# Reading a minibinder's interface with CheW

The target is CheW from Eubacteriales, an adaptor protein of bacterial chemotaxis. Its site combines strand residues such as V48, V55 and P57, the loops around I38, G53 and G87, and a helix end at I143.

Target sequence: MAAEVSKQYIIIYLNNIPHAIEIKYIESIIVMQNITRIPKAQSYFKGVINLRGDVVPVMSLRLRLKMDECDYTNSTRIIILKLEEHGAPVGVIVDAVKEVISLDDSDIEKLSYDETEEKASNSLGIGKYKDELISILNVPSIIGGEKKND

Starting minibinder, 65 residues: GIRIQLVRDEDGDPYVQLVDDNPDDGGEPFIFPGFSPENSRRLSDERLEALRRFLDDNGIPYEFQ

Structure prediction before any mutation:
């Protein structure tokens, strides 16, 4: 059979639950630093940082996915995401970063086959890796903000 | 409070700064340290629009100066 095309992901944790972010979106991973809060913004928006001259917005991925917030630890990271080469960088706070893995299409069960539902969903599907089920995050949807359907 | 401002410099190049428009000591509004014209990288128009779209999509307040 023809070789399957695989993609690389970083495994991150939110509330001890593994999630995956495709590496193509990741510009860098940094340790926590002071975040300057902006009043009157969505609760998941933590504020901004200056990253070597770039003013980068930072959100809590826990809150963006409607989980409870937690105290930061020495394992907490900000992942700097970028949708495209000329896009604006955005930081997301995660509880921990674990490892890089490779998954191909046969390792992933999509949650929706409807393009509209897929674009609106914060998860692209469930990946199977070493007997674990891992939610594959929909980075463009997460960065695009919460829909006003409710 | 602290407000995000999208500003153009004298050459017309965009950058981001933060202004504290109601400092605790009752002083005049000032540019928040660490997010000033000297500390902020200039953006292309394309990157400025990408940032503005992100701020809009996520309901984050900002203003043009």
């Amino acid at each position: 059979m023809a070789a399957e095309v695989s993609k690389q992901y970083i495994i991150i944790y939110l509330n001890n639950i593994p999630h995956a972010i495709e590496i193509k979106y990741i510009e860098s991973i940094i340790v926590m630093q002071n975040i300057t809060r902006i009043p009157k913004a969505q609760s998941y928006f933590k504020g901004v940082i200056n990253l070597r001259g770039d003013v980068v917005p930072v959100m809590s991925l826990r809150l963006r996915l409607k989980m409870d917030e937690c105290d930061y630890t020495n394992s907490t990271r900000i992942i700097i995401l970028k949708l495209e080469e000329h896009g604006a960088p955005v930081g997301v706070i995660v509880d921990a970063v674990k490892e890089v893995i490779s998954l191909d299409d046969s390792d992933i069960e999509k949650l929706s086959y409807d393009e509209t539902e897929e674009k609106a969903s914060n998860s692209l599907g469930i990946g199977k890796y070493k007997d674990e089920l891992i939610s594959i995050l929909n980075v463009p949807s997460i960065i695009g903000g919460e829909k006003k359907n409710d | 409070g602290i407000r995000i401002q999208l500003v153009r410099d004298e050459d017309g190049d965009p950058y981001v700064q933060l202004v504290d428009d109601n400092p605790d000591d009752g002083g005049e509004p000032f540019i928040f340290p660490g997010f000033s014209p000297e500390n902020s990288r200039r953006l292309s128009d394309e990157r400025l629009e990408a940032l503005r779209r992100f701020l809009d999509d996520n309901g984050i307040p900002y203003e043009f100066q």

Every structure and every effect on binding described here is computed, not measured. Each candidate makes replacements in the template, the best binder so far, and is compared with it.

## 1. E46->F/F54->I

Binder E46 lies against target H86, and binder F54 against target P57, M59, V90 and I143. Is E46->F/F54->I a neutral change for binding?

Yes, it is predicted to be about neutral, and the template stays. F46 adds target E84, while the smaller I54 touches only target A88 and V90. A gain may offset a loss.

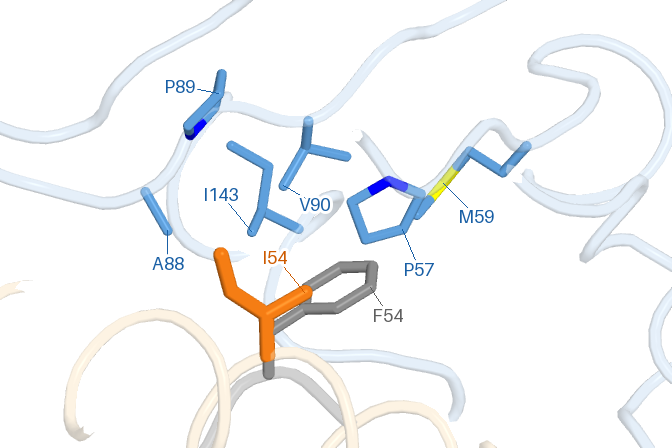
F54->I near target P57, M59, A88 and V90, with the old side chain gray, the new one orange and target residues blue. Dashes in these pictures mark polar contacts in a single prediction; only those that persist from model to model count as bonds in the text.

## 2. A50->L/F54->Y

Binder A50 rests on target G87 and A88, near F54's hydrophobic patch. Does A50->L/F54->Y weaken or strengthen the grip?

It weakens the predicted grip greatly and is dropped. L50 loses target A88, while Y54 keeps phenylalanine's partners. A hydroxyl may be unwelcome among nonpolar groups, but either replacement could be responsible.

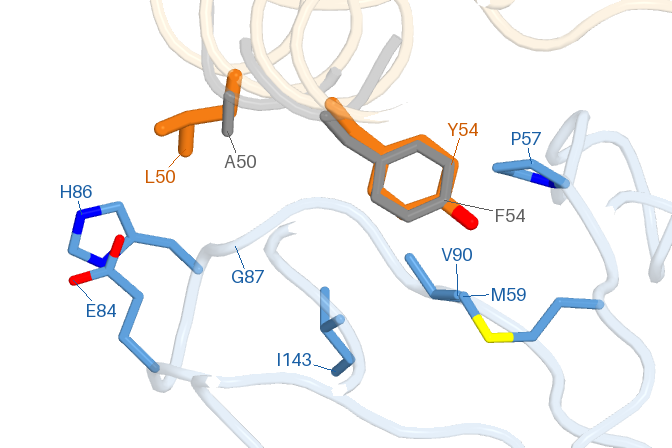
F54->Y/A50->L near target P57, M59, G87, V90 and I143.

## 3. R41->K

In a binder loop, R41 hydrogen-bonds to the backbone of target R52 and G53 and forms a salt bridge with target D54. Could R41->K cost some grip?

No, the modelled grip stays about as before, and the template stands. K41 keeps the backbone bonds without the salt bridge, suggesting that the bridge is dispensable.

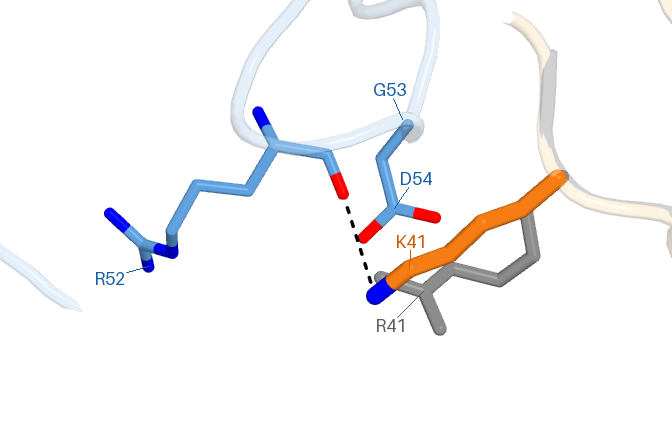
R41->K beside target R52, G53 and D54.

## 4. L18->N

L18, on the binder's second strand, packs against target T36 and V48. Is L18->N neutral?

No, it is predicted to be highly detrimental and is discarded. The binder can no longer be placed reliably, probably because a polar amide is a poor substitute for leucine's hydrophobic packing.

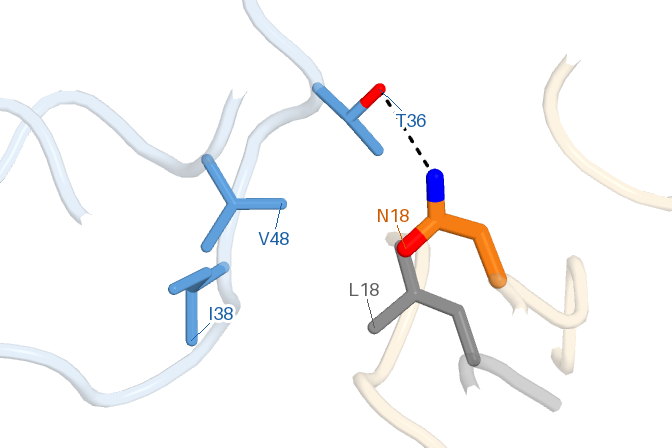
L18->N near target T36, I38 and V48.

## 5. R47->K

Binder helix residue R47 touches target P89 and sits near the positive target K82. Does R47->K weaken or strengthen the hold?

Neither, as the computed hold is essentially unchanged, so R47 remains. K47 gives up P89 and still sits near a like charge, so the P89 contact seems to matter little.

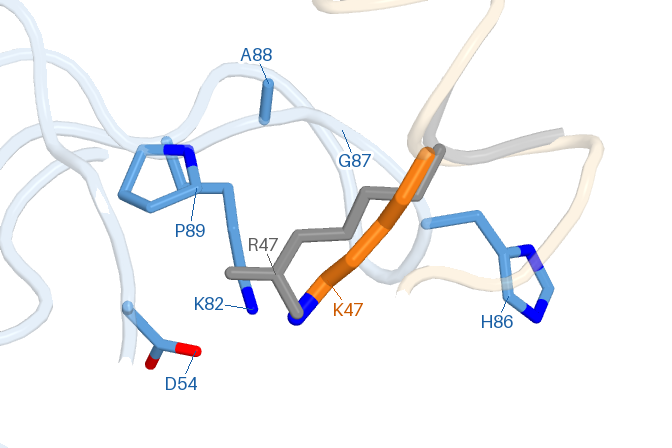
R47->K near target K82, H86 and P89.

## 6. L18->K

Could L18->K, at the binder leucine covering target T36 and V48, cost some grip?

Yes, the predicted grip loosens sharply, and L18 stays. No dependable bound arrangement emerges. Lysine has a long hydrocarbon stem, but burying its charged tip here is likely costly.

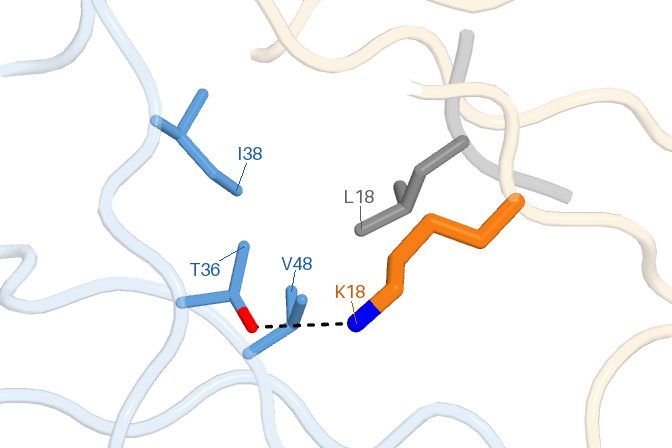
L18->K near target T36, I38 and V48.

## 7. L51->Y/G59->E

Binder helix residue L51 packs against target P57 and A88, while loop residue G59 only grazes target K40, A41 and Q42. Is L51->Y/G59->E neutral?

No, it is predicted to be beneficial and becomes the template. Y51 keeps leucine's partners and adds a hydrogen bond to the backbone of target V55. E59 forms a salt bridge with target K148, and binder N58 gains a bond to the backbone of target G145. Adding polar links while preserving packing plausibly helps, though neither replacement can be credited alone.

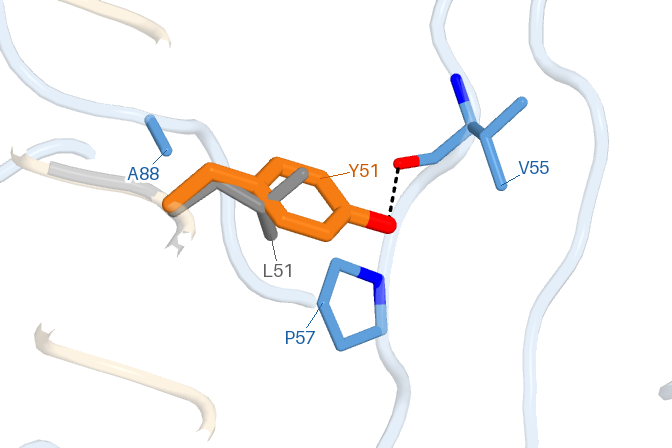
L51->Y beside target V55, P57 and A88.

## 8. R41->K

In the new template, binder R41 still engages target R52, G53 and D54. Does R41->K weaken or strengthen this version?

Neither, with predicted binding much the same, so R41 stays. This time lysine keeps the salt bridge as well as the backbone bonds. The similar outcome with and without the bridge again suggests it contributes little.

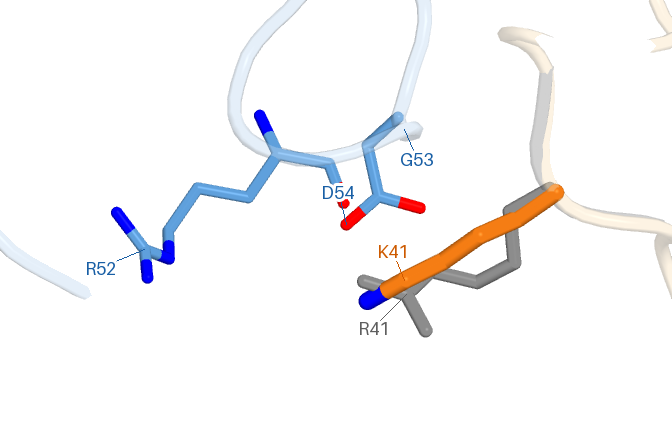
R41->K with target R52, G53 and D54.

## 9. I60->V

Binder I60, in the loop after the helix, leans on target F45. Could I60->V loosen the hold?

No, the modelled hold barely moves, and the template is retained. V60 still reaches F45, while binder F54 and P61 pick up target F45 and I38, respectively. A slightly smaller hydrophobic side chain seems sufficient.

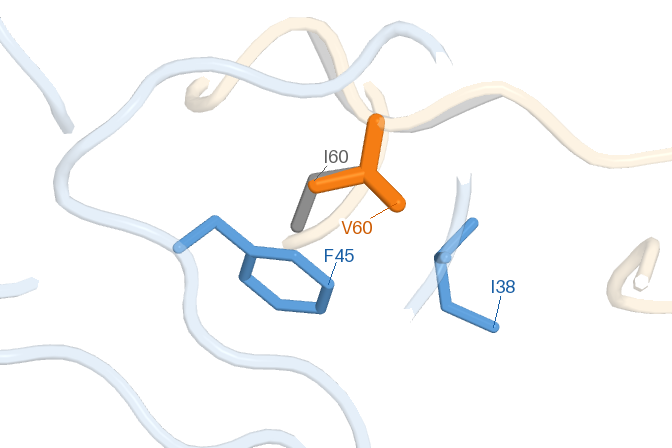
I60->V near target I38 and F45.

## 10. R47->H/A50->R

Binder R47 now bridges to target D54, bonds to the G87 backbone and touches A88, still near K82. Binder A50 rests on target G87. Is R47->H/A50->R neutral?

Yes, roughly neutral by prediction, and it is not adopted. H47 packs against target H86 and bonds to its backbone, while R50 forms a salt bridge with target E84. One set of polar contacts apparently substitutes for another, and position 50 can hold a large residue.

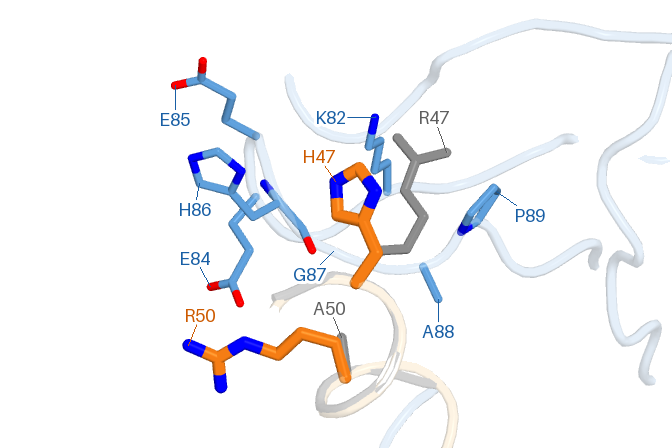
R47->H/A50->R near target K82, E84, H86 and G87.

## 11. D57->N

Late in the binder helix, D57 touches target G144. Does D57->N weaken or strengthen binding?

Neither, as computed binding is about level, so D57 stays. N57 bonds to the backbone of target G144 and touches G145, while binder N58 loses its bond to G145. The negative charge appears unnecessary.

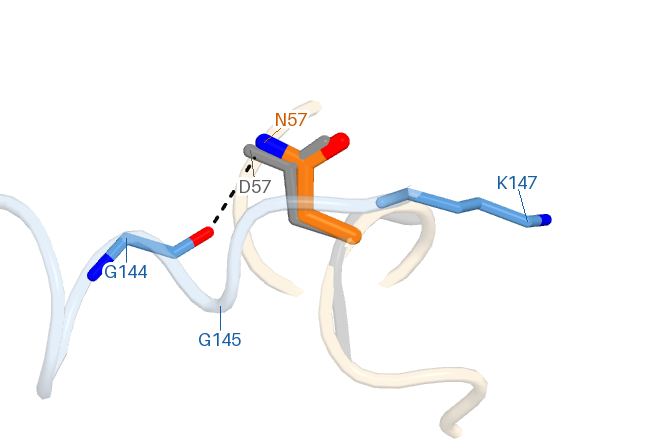
D57->N near target G144, G145 and K147.

## 12. I4->K

I4, on the binder's first strand, packs against target I38. Could I4->K cost some grip?

Yes, the expected grip loosens drastically, and the candidate is dropped. Its position on the target becomes uncertain. A charge probably suits this hydrophobic contact poorly, and might also unsettle the binder's sheet.

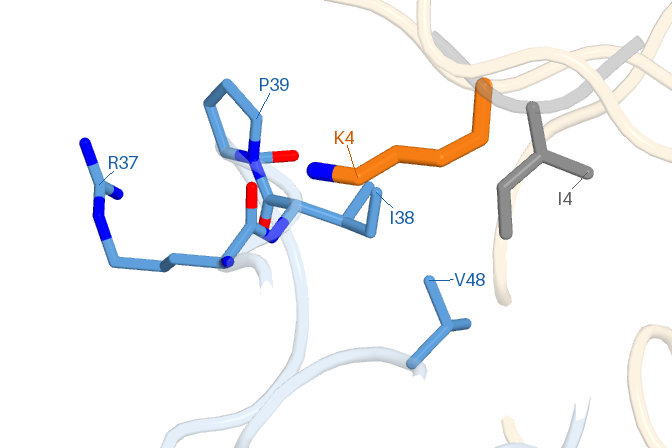
I4->K laid onto the template's pose, near target I38, P39 and V48.

## 13. I2->Y/N58->Q

Binder I2 touches target T36. Binder N58 packs against target Y44 and hydrogen-bonds to it and to the backbone of I143 and G145. Is I2->Y/N58->Q neutral?

No, it is predicted to be very detrimental and is set aside. Y2 still meets T36, but Q58 keeps only the bond to Y44. Binder F32 and D57 also lose target T36 and G144, respectively. The longer amide may fit badly, though tyrosine's bulk could contribute too.

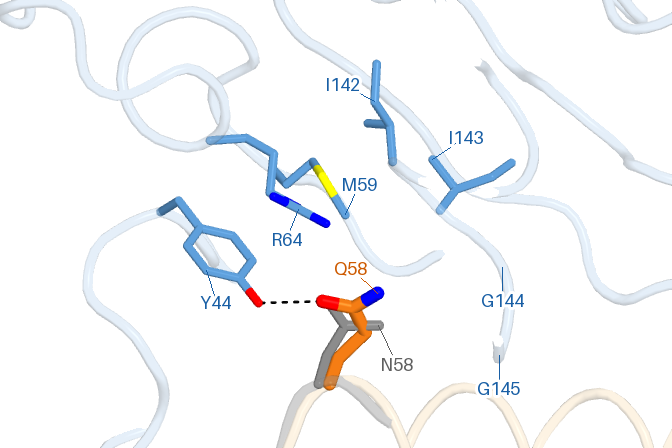
N58->Q near target Y44, I143, G144 and G145.

## 14. R41->Q/D57->L

Binder R41 engages target R52, G53 and D54, and binder D57 touches target G144. Does R41->Q/D57->L weaken or strengthen the grip?

It weakens the predicted grip, so the template holds. Q41 keeps the backbone bonds but lacks the salt bridge, and L57 still touches G144. Lysine lost that bridge harmlessly in candidate 3, so the cause may instead be the missing positive charge or a nonpolar residue at 57.

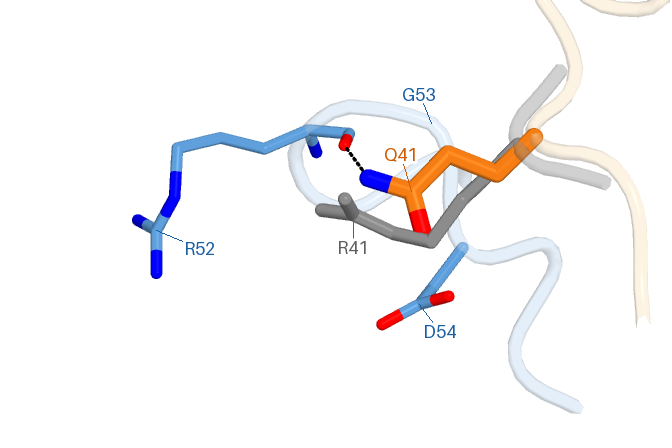
R41->Q beside target R52, G53 and D54.

## 15. R47->L/P61->M

Binder R47 contacts target D54, G87 and A88, and binder P61 rests on target K40 and A41. Could R47->L/P61->M loosen the hold?

Yes, the modelled hold loosens greatly, and both are rejected. L47 keeps only A88, and M61 finds no lasting partner. Binder L18 and D57 also slip off target V48 and G144, respectively. Losing proline's rigidity, a polar residue at 47, or both may be responsible.

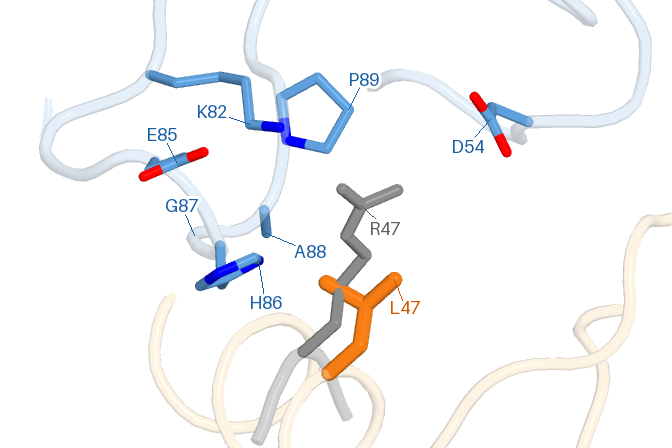
R47->L near target D54, K82, G87 and A88.

## 16. I4->D/L18->E

Binder I4 and L18 together cover target I38, T36 and V48. Is I4->D/L18->E neutral?

No, predicted binding suffers severely, and the template stays. No trustworthy placement is found. Since lysine also fares badly at both positions, the likely problem is lost hydrophobic packing, whatever the sign of the charge.

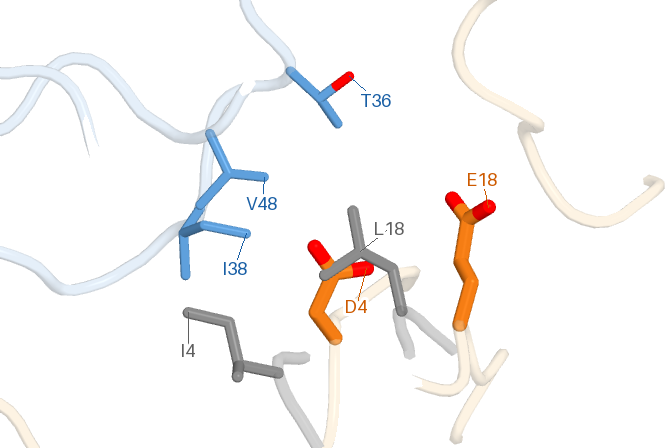
I4->D/L18->E laid onto the template's pose, near target T36, I38 and V48.

## 17. S40->N/E46->N

Binder loop residue S40 just brushes target N50, G53 and V55, while binder E46 lies against target H86. Does S40->N/E46->N weaken or strengthen binding?

It weakens computed binding greatly and is not kept. N40 gains a hydrogen bond to target N50, but N46 hardly reaches H86. Binder N39 loses its backbone bond to N50, and binder F35 and R41 lose packing on target T36 and G53, respectively. The new bond may come at the price of a disturbed loop, though neither replacement is tested alone.

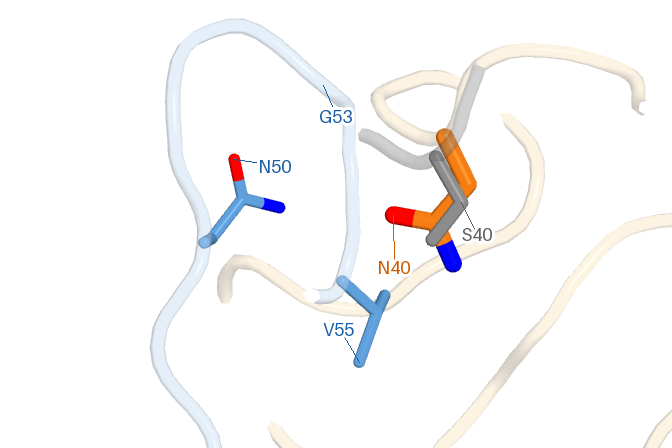
S40->N near target N50, G53 and V55.

## 18. I4->L

Could I4->L, at the binder strand position facing target I38, cost some grip?

No, the predicted grip tightens, and this candidate becomes the template. L4 still packs against I38, and binder I2 gains target P39. Leucine preserves the hydrophobic character that lysine and aspartate lack, and its different branching may seat the strand better.

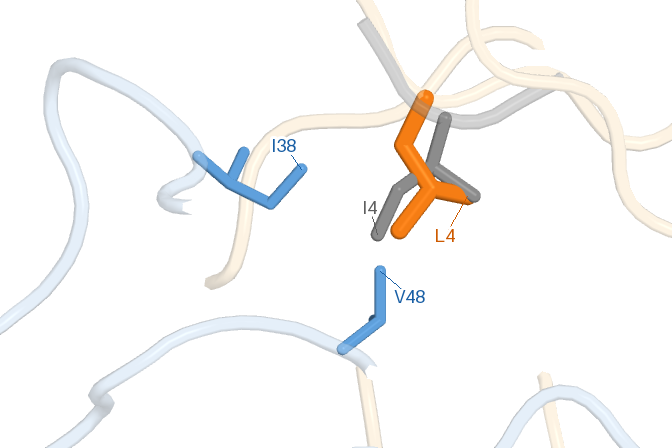
I4->L near target I38 and V48.

## 19. L18->I/E59->G

Binder L18 now touches target T36, I38 and V48, while binder E59 bonds to target Q42 and bridges to K148. Is L18->I/E59->G neutral?

Yes, about neutral in the prediction, so the template is unchanged. I18 keeps only V48, and G59 merely skims target K40 and A41. Staying hydrophobic seems enough at 18. E59's links look dispensable, hinting that Y51 matters more in candidate 7, though this is not a clean test.

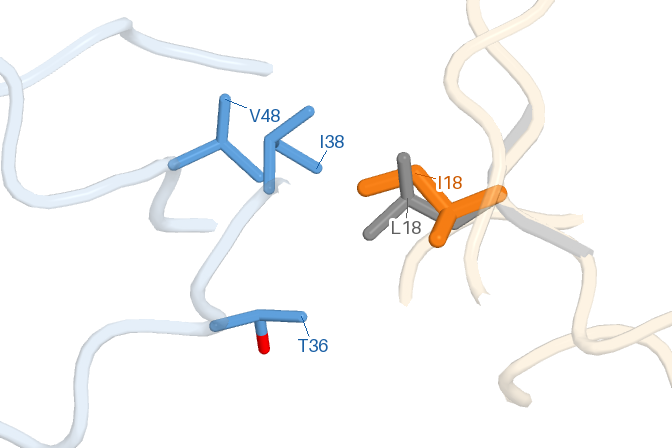
L18->I near target T36, I38 and V48.

## What does CheW want from a binder?

The best design is candidate 18, carrying I4->L/L51->Y/G59->E. It is predicted to bind better than the starting design, with a confidently modelled interface.

Final sequence: GIRLQLVRDEDGDPYVQLVDDNPDDGGEPFIFPGFSPENSRRLSDERLEAYRRFLDDNEIPYEFQ

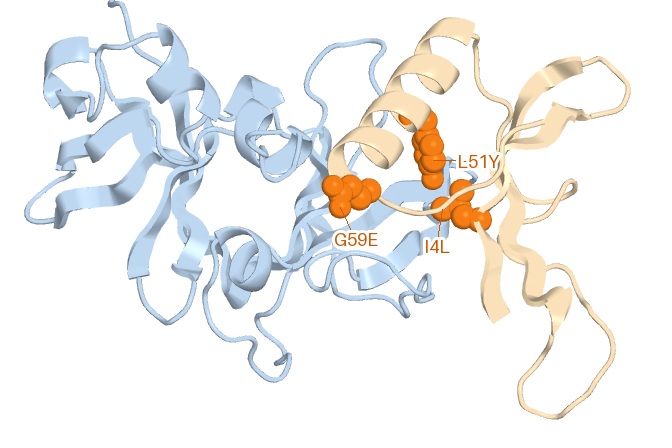
The final complex, with the target pale blue, the binder pale orange and side chains that differ from the start as orange spheres.

The predictions most clearly favor hydrophobic side chains at binder positions 4 and 18, over target T36, I38 and V48. Leucine does best at 4, and leucine or isoleucine serves at 18. Binder V16 and F35 extend this packing to target V55, although neither is varied.

Along the binder helix, they favor Y51, which combines packing on target P57 and A88 with a bond to the V55 backbone, and a nonpolar residue at 54. The best design also keeps N58 against target Y44 and I143, and P61 against target K40 and A41. Replacing either fares badly, but only in pairs. Binder position 41 accepts arginine or lysine against target R52 and G53, while 47, 57 and 60 tolerate conservative replacements.

Above all, the predictions argue against charge at binder position 4 and against polar or charged residues at 18. They also suggest caution around the binder loop facing target N50, where a new hydrogen bond can arrive together with the loss of existing contacts.